A binder for this site on an archaeal DUF192 domain-containing protein has to solve two chemical problems at once. It must cover a spread of aromatic and aliphatic side chains, many of them on loops, while accommodating the lysines and arginines beside them. The starting design is a 74-residue minibinder with three helices and a loop that runs along the target's backbone. All structures and binding effects described here are predicted by computation, and none is measured.

Target sequence: MIKNKTTNQLITTKVIRAKSFWRQGLGLMFHKRNNLIMHFKQTKTISLHNFFVFYPLEIIILNKYREVIEINPAFKPFTFYTAKNKGSYCIELGTIDATNKVSIGDVLEF

Starting binder: SLEEIRQFMIYETRRPIAFIKAYLDGKVSEEMKEEAEEEGEEEDVEENYLPGAKELARKASNLLQEILEALLNQ

This is the structural model for those sequences.
Amino acid sequence: MIKNKTTNQLITTKVIRAKSFWRQGLGLMFHKRNNLIMHFKQTKTISLHNFFVFYPLEIIILNKYREVIEINPAFKPFTFYTAKNKGSYCIELGTIDATNKVSIGDVLEF
Amino acid sequence: SLEEIRQFMIYETRRPIAFIKAYLDGKVSEEMKEEAEEEGEEEDVEENYLPGAKELARKASNLLQEILEALLNQ
């Protein structure tokens, strides 16, 4: 479950938690439409590829305090995205209209 | 430069091959099972994958390997 703590709004009830190196690398490749959270051990520049994900993703980049610092509302299949800001978490949302519930500076609960 | 683009394409072709192979070899499922044992909650559920995901992954890996070979033989 992902909730916007700042606005007290539910974002999604279903999400995959990718904690390990291989799980994060696989991501949502070959998956049905779903949502995923990546947690990185260190704050870093996050670079994503949407190869073999057959639906667009909405991307939320968060700092170590789970505060939203960057949003990409339309990460298309078979494209690349490199975040402008270093982050500690990356949320990939395959469900429609999720990022319209999120603004820069909001704190998320997950 | 063209050589920088070629090296970028080589890198971006090798990475998905490695993760697809880890998926096909069961490494992803083993990691999730180990995490579930430590924390007790997460599993690699087949229901989350497309029908025929492993066959699709195998085909994708073969295609990427052909592309990689072409890039390296320039």
């Amino acid at each position: 479950m992902i909730k916007n703590k700042t606005t007290n709004q539910l974002i999604t009830t279903k999400v995959i938690r990718a904690k390990s190196f291989w799980r994060q690398g696989l991501g949502l490749m070959f998956h049905k439409r779903n949502n995923l959270i990546m947690h990185f051990k260190q704050t870093k520049t996050i670079s994503l590829h949407n190869f073999f994900v057959f639906y667009p993703l909405e991307i939320i980049i968060l700092n170590k305090y789970r505060e939203v610092i960057e949003i990409n509302p339309a990460f298309k299949p078979f494209t690349f995205y490199t975040a402008k800001n270093k982050g500690s978490y990356c949320i990939e949302l395959g469900t429609i209209d999720a990022t319209n519930k999120v603004s820069i500076g909001d704190v998320l609960e997950f | 430069s063209l050589e920088e683009i070629r090296q970028f394409m080589i890198y971006e072709t090798r990475r998905p091959i490695a993760f697809i192979k880890a998926y096909l070899d069961g490494k992803v499922s083993e990691e999730m099972k180990e995490e579930a044992e430590e924390e007790g909650e997460e599993e690699d559920v087949e229901e989350n994958y497309l029908p025929g995901a492993k066959e699709l992954a195998r085909k994708a890996s073969n295609l990427l390997q052909e592309i990689l070979e072409a890039l390296l033989n320039q």

Each step alters the best binder so far, called the reference, and is compared with it. The first is Ala57Ile, in the binder's third helix, where the alanine rests against the target's Phe30. The sequence containing Ala57Ile is predicted to bind far more loosely. Isoleucine still touches Phe30, but the binder's Tyr23 loses contact with that ring. A branched side chain probably overfills a space suited to a methyl group.

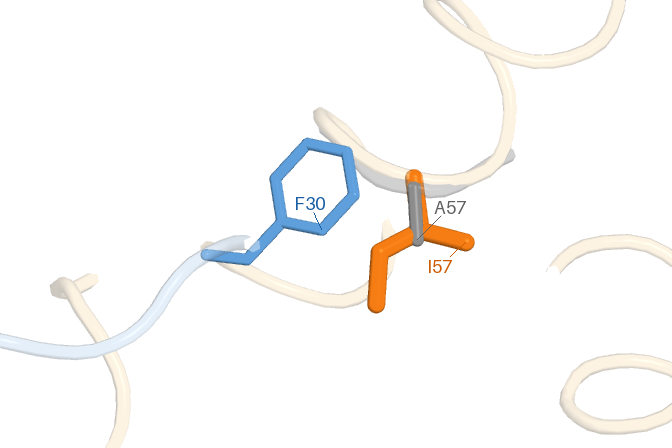
Ala57Ile beside the target's Phe30, with the old side chain in gray, the new one in orange and target residues in blue. Throughout, dashed lines are the polar contacts of just the one model drawn; the text counts only contacts that most of the models share.

Glu47Gly changes a binder loop residue whose backbone hydrogen-bonds to the target's Lys32. Here predicted binding is essentially unaffected, and the reference stays. Glycine makes the same bond, which suggests that the glutamate side chain contributes little.

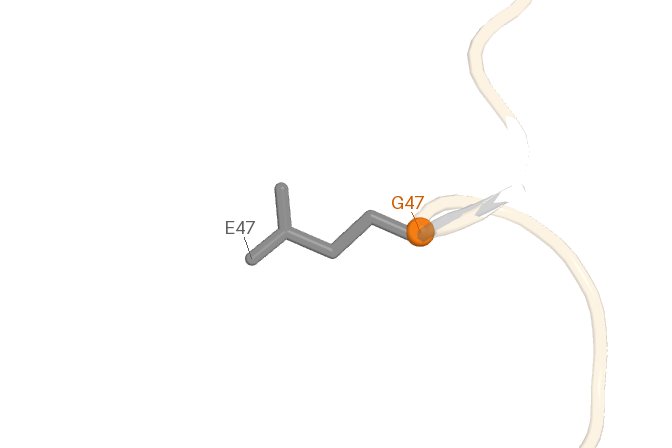
Glu47Gly, with no target residue near enough to be drawn.

Phe19Tyr adds a hydroxyl to a first-helix ring that lies against the target's Phe21, Trp22 and Gly25. The model suggests that this leaves affinity about where it was. Tyrosine keeps Trp22 and Gly25 but gives up Phe21, so the position seems to have some latitude. The substitution is not kept.

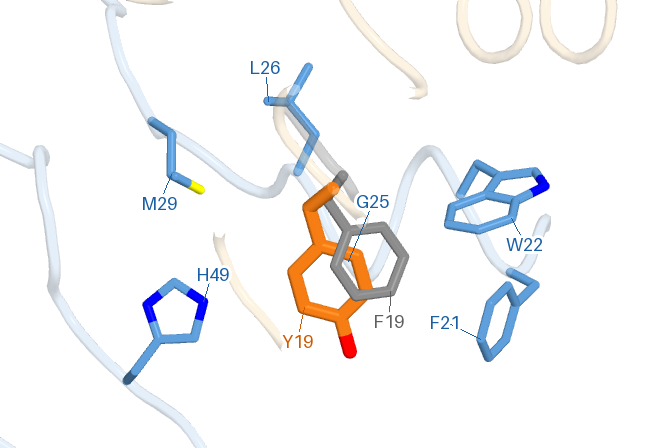
Phe19Tyr among the target's Phe21, Trp22, Gly25, Leu26, Met29 and His49.

Tyr23His and Pro51Ile come together. The first-helix tyrosine covers the target's Leu26 and Phe30, while the loop proline only grazes its Lys32. This sequence is predicted to bind far more loosely, and no reliable bound arrangement emerges. A smaller, more polar ring may cover the hydrophobic patch poorly, or losing proline may loosen the loop; the pair cannot separate these explanations.

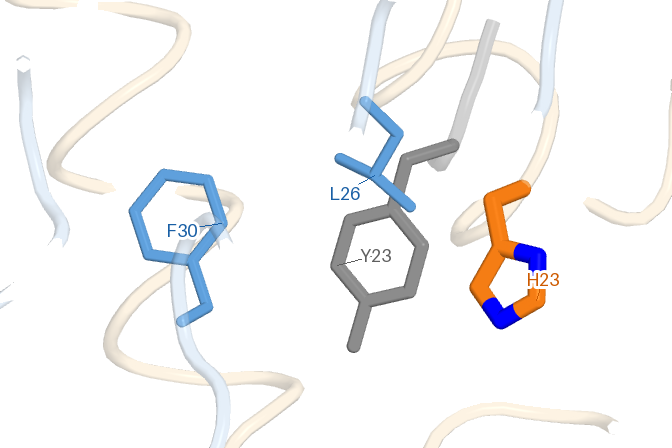
Tyr23His by the target's Leu26 and Phe30, with the variant superimposed on the earlier design's pose.

The next step combines Ile20Val and Ala57Arg. Both original residues touch the target's Phe30, and the isoleucine, on the first helix, also reaches its Phe52. Computed binding suffers badly, again without a trustworthy pose. Arginine would bring bulk and charge to a position where isoleucine already fares poorly, although shortening residue 20 could also cost packing.

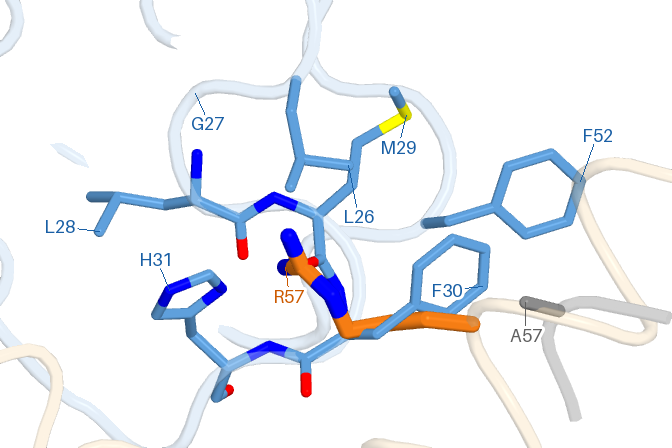
Ala57Arg near the target's Met29, Phe30, His31 and Phe52, with the variant superimposed on the earlier design's pose.

Leu50Ile and Pro51His alter neighbours in the binder's loop. The leucine makes a main-chain hydrogen bond with the target's Phe30 and nestles among Phe30, His31, Lys32 and Phe54; the proline just brushes Lys32. The model puts affinity lower than before. Ile50 keeps the hydrogen bond but loses His31, and His51 finds no stable partner. Branching nearer the backbone may spoil the fit, or the loop may miss proline's rigidity.

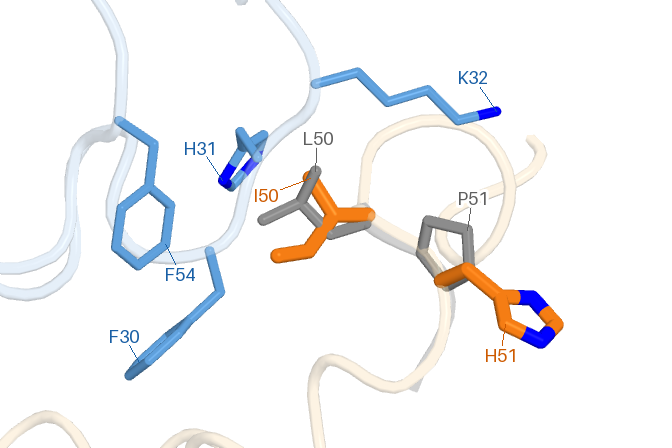
Leu50Ile and Pro51His with the target's Phe30, His31, Lys32 and Phe54.

Pro16Leu replaces a first-helix proline that has no consistent target contact, and Lys27Arg replaces a second-helix lysine lying against the target's Trp22. The sequence containing both is predicted to bind more tightly and becomes the reference. Leu16 reaches the target's Met29, His49 and Phe51, whereas Arg27 only skims Trp22. The leucine is the likelier contributor, since it covers more hydrophobic surface and should suit a helix better than proline, but neither substitution is tested alone.

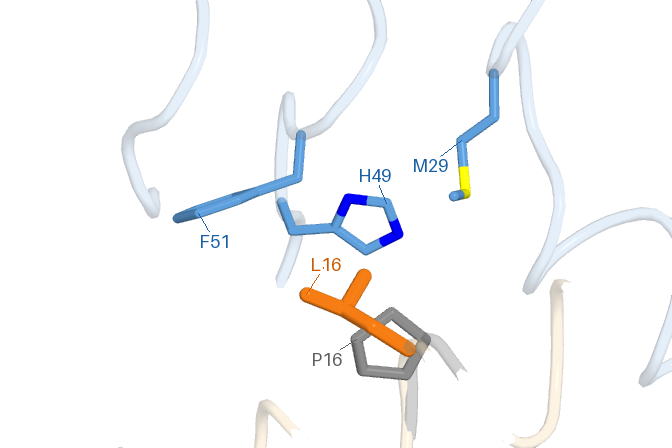
Pro16Leu facing the target's Met29, His49 and Phe51.

Ala60Leu enlarges a third-helix residue that touches the target's Phe30 and Phe52. Predicted binding suffers severely. Leucine meets the same rings, and the binder's Leu16 now touches Phe52 too, so the contacts alone do not explain the drop. Crowding is plausible, as at position 57.

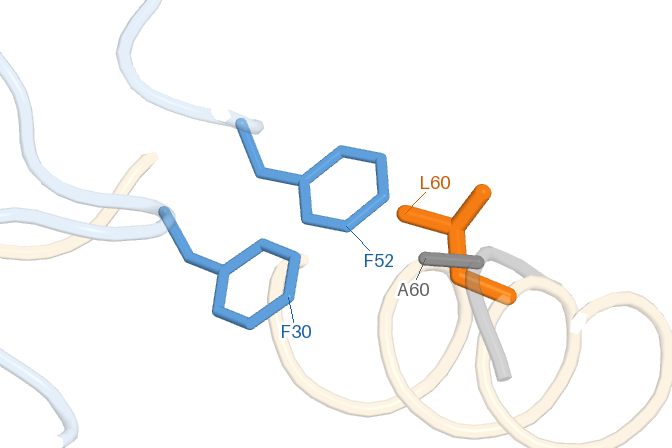
Ala60Leu against the target's Phe30 and Phe52.

Phe19Leu is then paired with Ala57Arg, changing the ring that meets the target's Phe21, Trp22 and Gly25 and the methyl that meets its Phe30. The model suggests much lower affinity. Leu19 trades Phe21 for the target's Leu26. Arg57 stays against Phe30, but the binder's Tyr23 loses that ring, just as with Ala57Ile. The repetition points toward bulk at 57, without clearing the leucine.

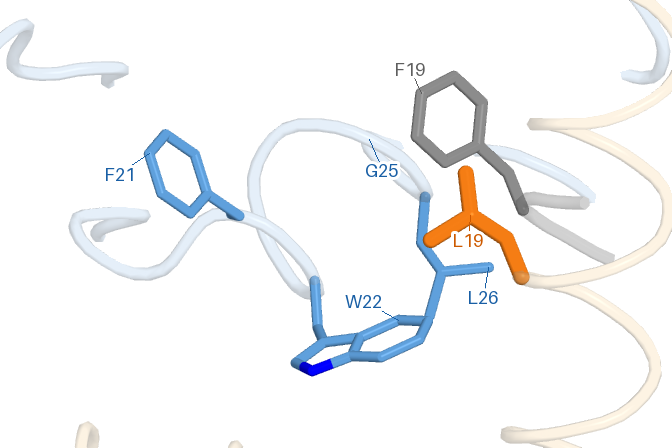
Phe19Leu with the target's Phe21, Trp22, Gly25 and Leu26.

Glu12Gln and Met32Glu follow. The first-helix glutamate lies on the target's Phe80, and the second-helix methionine on its Arg23. This sequence is expected to bind more tightly and takes over as the reference. Gln12 remains on Phe80, while Glu32 keeps the contact with Arg23 and adds a salt bridge. Both changes make chemical sense, removing a charge from beside an aromatic ring and placing one beside an arginine, so the credit cannot be divided.

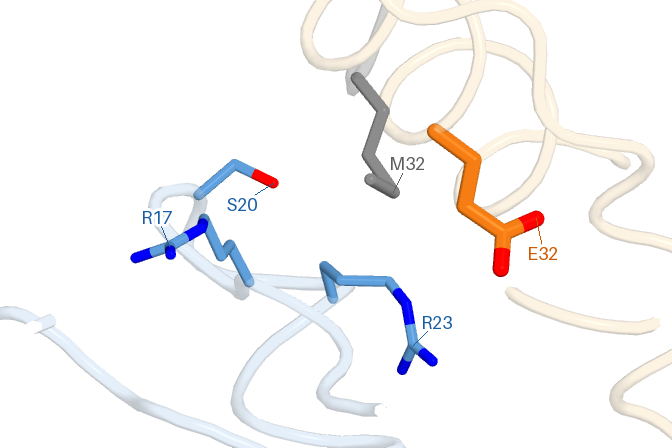
Met32Glu near the target's Arg17, Ser20 and Arg23.

Ala18Gln changes a first-helix residue at the fringe of the target's Trp22. With it comes Glu31Asp in the second helix, where the glutamate lies against the target's Ser20 and Trp22 and hydrogen-bonds to Ser20 and the backbone of Trp22 and Arg23. Computed binding is little affected, and the pair is dropped. Gln18 now rests on Trp22, while the shorter Asp31 holds only Ser20. A gain may offset a loss, or both may be minor.

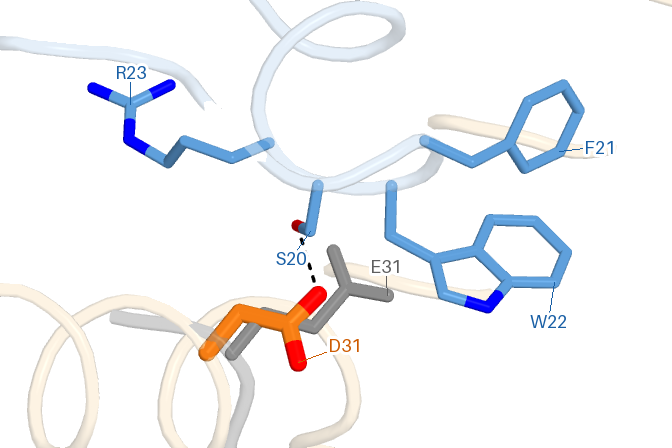
Glu31Asp alongside the target's Ser20, Phe21, Trp22 and Arg23.

Tyr49Leu removes a ring in the binder's loop that contacts the target's Leu26 and His31. The model leaves affinity lower than before. Leucine retains His31 but not Leu26, and the binder's neighbouring Asn48 comes off the target's Ile16. The longer, flatter tyrosine probably spans this surface better.

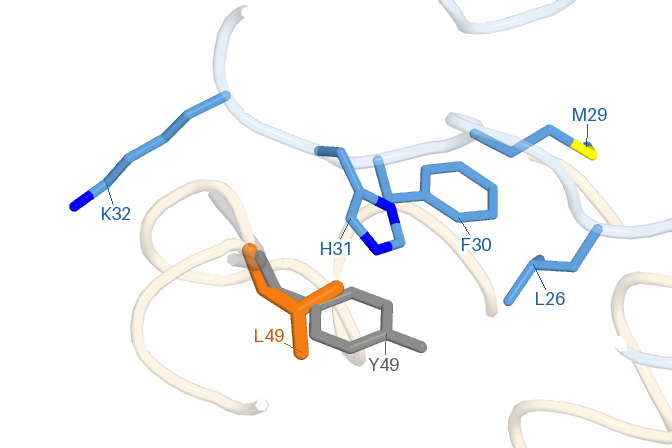
Tyr49Leu with the target's Leu26, Met29, Phe30, His31 and Lys32.

Phe19Leu returns, now with Glu39Gln. The phenylalanine still meets the target's Phe21, Trp22 and Gly25, and the second-helix glutamate, which began in a salt bridge with the target's Lys19, only grazes its Arg17 in this reference. The sequence is predicted to bind about as tightly and is not adopted. Leu19 keeps Trp22 and Gly25, and Gln39 settles against Arg17. Leucine thus appears tolerable at 19, which strengthens the suspicion that Ala57Arg caused the earlier drop.

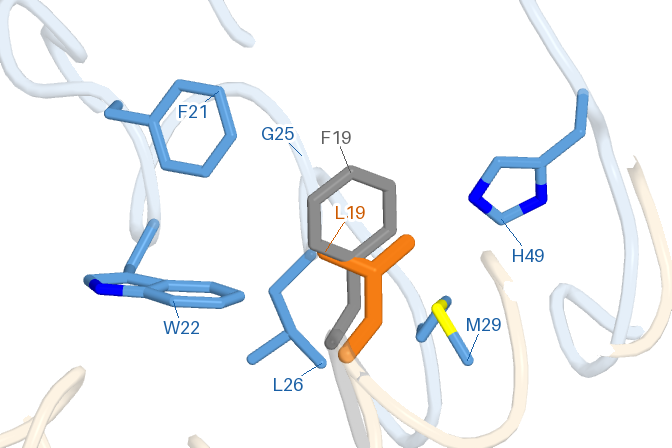
Phe19Leu amid the target's Phe21, Trp22, Gly25, Leu26, Met29 and His49.

Glu39Asp shortens that same glutamate at the edge of the target's Arg17. Predicted binding is essentially unchanged, as is the reference. Aspartate makes only glancing contact with the target's Arg17 and Lys19. With glutamine also accepted, neither length nor charge seems critical here.

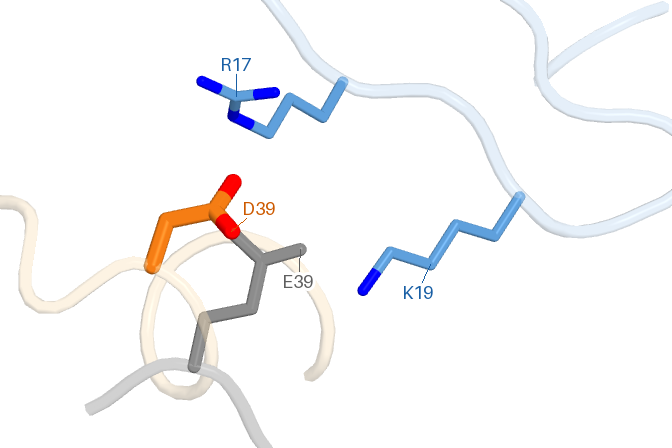
Glu39Asp near the target's Arg17 and Lys19.

Val28Thr and Leu64Lys make two hydrophobic positions more polar. The second-helix valine sits among the target's Trp22, Arg23 and Leu26, and the third-helix leucine on its Phe52. The model suggests lower affinity. Both new residues keep these partners, and although salt bridges appear elsewhere, the binder's Glu31 and Asn48 lose hydrogen bonds. Partly burying a hydroxyl or a charge against nonpolar surface is a likely cost, and either substitution could be responsible.

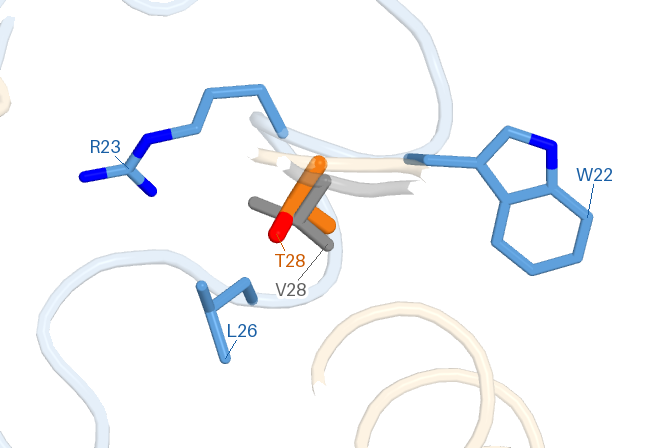
Val28Thr with the target's Trp22, Arg23 and Leu26.

Asn48Leu changes a binder loop residue that touches the target's Ile16, hydrogen-bonds to its Asn34 and pairs main chain to main chain with its Lys32. The sequence containing Asn48Leu is predicted to bind more tightly and becomes the reference. Leucine gives up the Asn34 bond but preserves the backbone pairing and the Ile16 contact. A nonpolar partner for Ile16 may be worth more than a hydrogen bond that water can replace, though contacts also shift around the binder's Phe19 and Glu31.

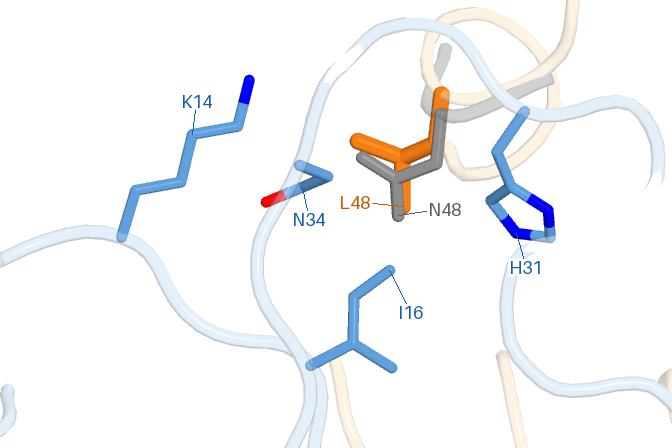
Asn48Leu with the target's Lys14, Ile16, His31 and Asn34.

This is the best design overall. It carries Glu12Gln, Pro16Leu, Lys27Arg, Met32Glu and Asn48Leu, has a confidently modelled interface, and is predicted to bind far better than the starting design.

Final binder: SLEEIRQFMIYQTRRLIAFIKAYLDGRVSEEEKEEAEEEGEEEDVEELYLPGAKELARKASNLLQEILEALLNQ

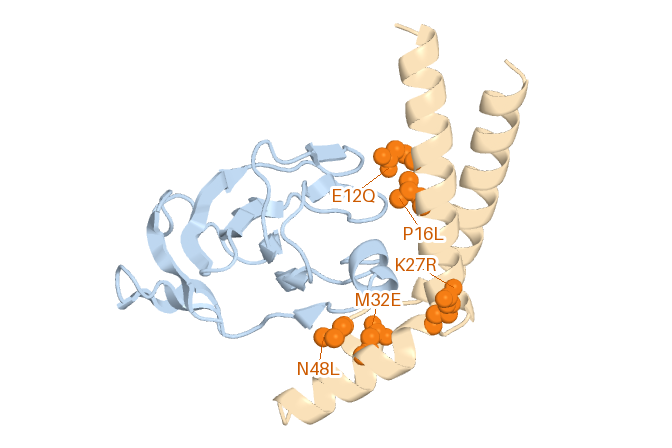
The whole final complex, with the target in pale blue, the binder in pale orange and side chains that differ from the start as orange spheres.

The predictions favor a binder built closely around the target's Phe30 and Phe52. On the binder, that means hydrophobic side chains at 20, 23, 50, 56 and 64, with small alanines at 57 and 60. The loop should keep its backbone hydrogen bonds to the target's Phe30 and Lys32, with leucine at 48 against Ile16 and tyrosine at 49 against His31. Leucine at 16 extends the coverage to the target's His49 and Phe51, while valine at 28 and a large hydrophobic residue at 19 flank its Trp22.

At the polar margins, the favored design has neutral glutamine at 12 beside the target's Phe80, and glutamates at 31 and 32 for its Ser20 and Arg23. The preferences at 12, 16 and 32 come from paired substitutions and are less certain, and binder positions 19, 39 and 47 appear forgiving. The clearest things to avoid are added bulk at 57 or 60 and leucine in place of the ring at 49. More tentatively, the predictions also disfavor replacing Pro51 or putting more polar residues at 23, 28 and 64.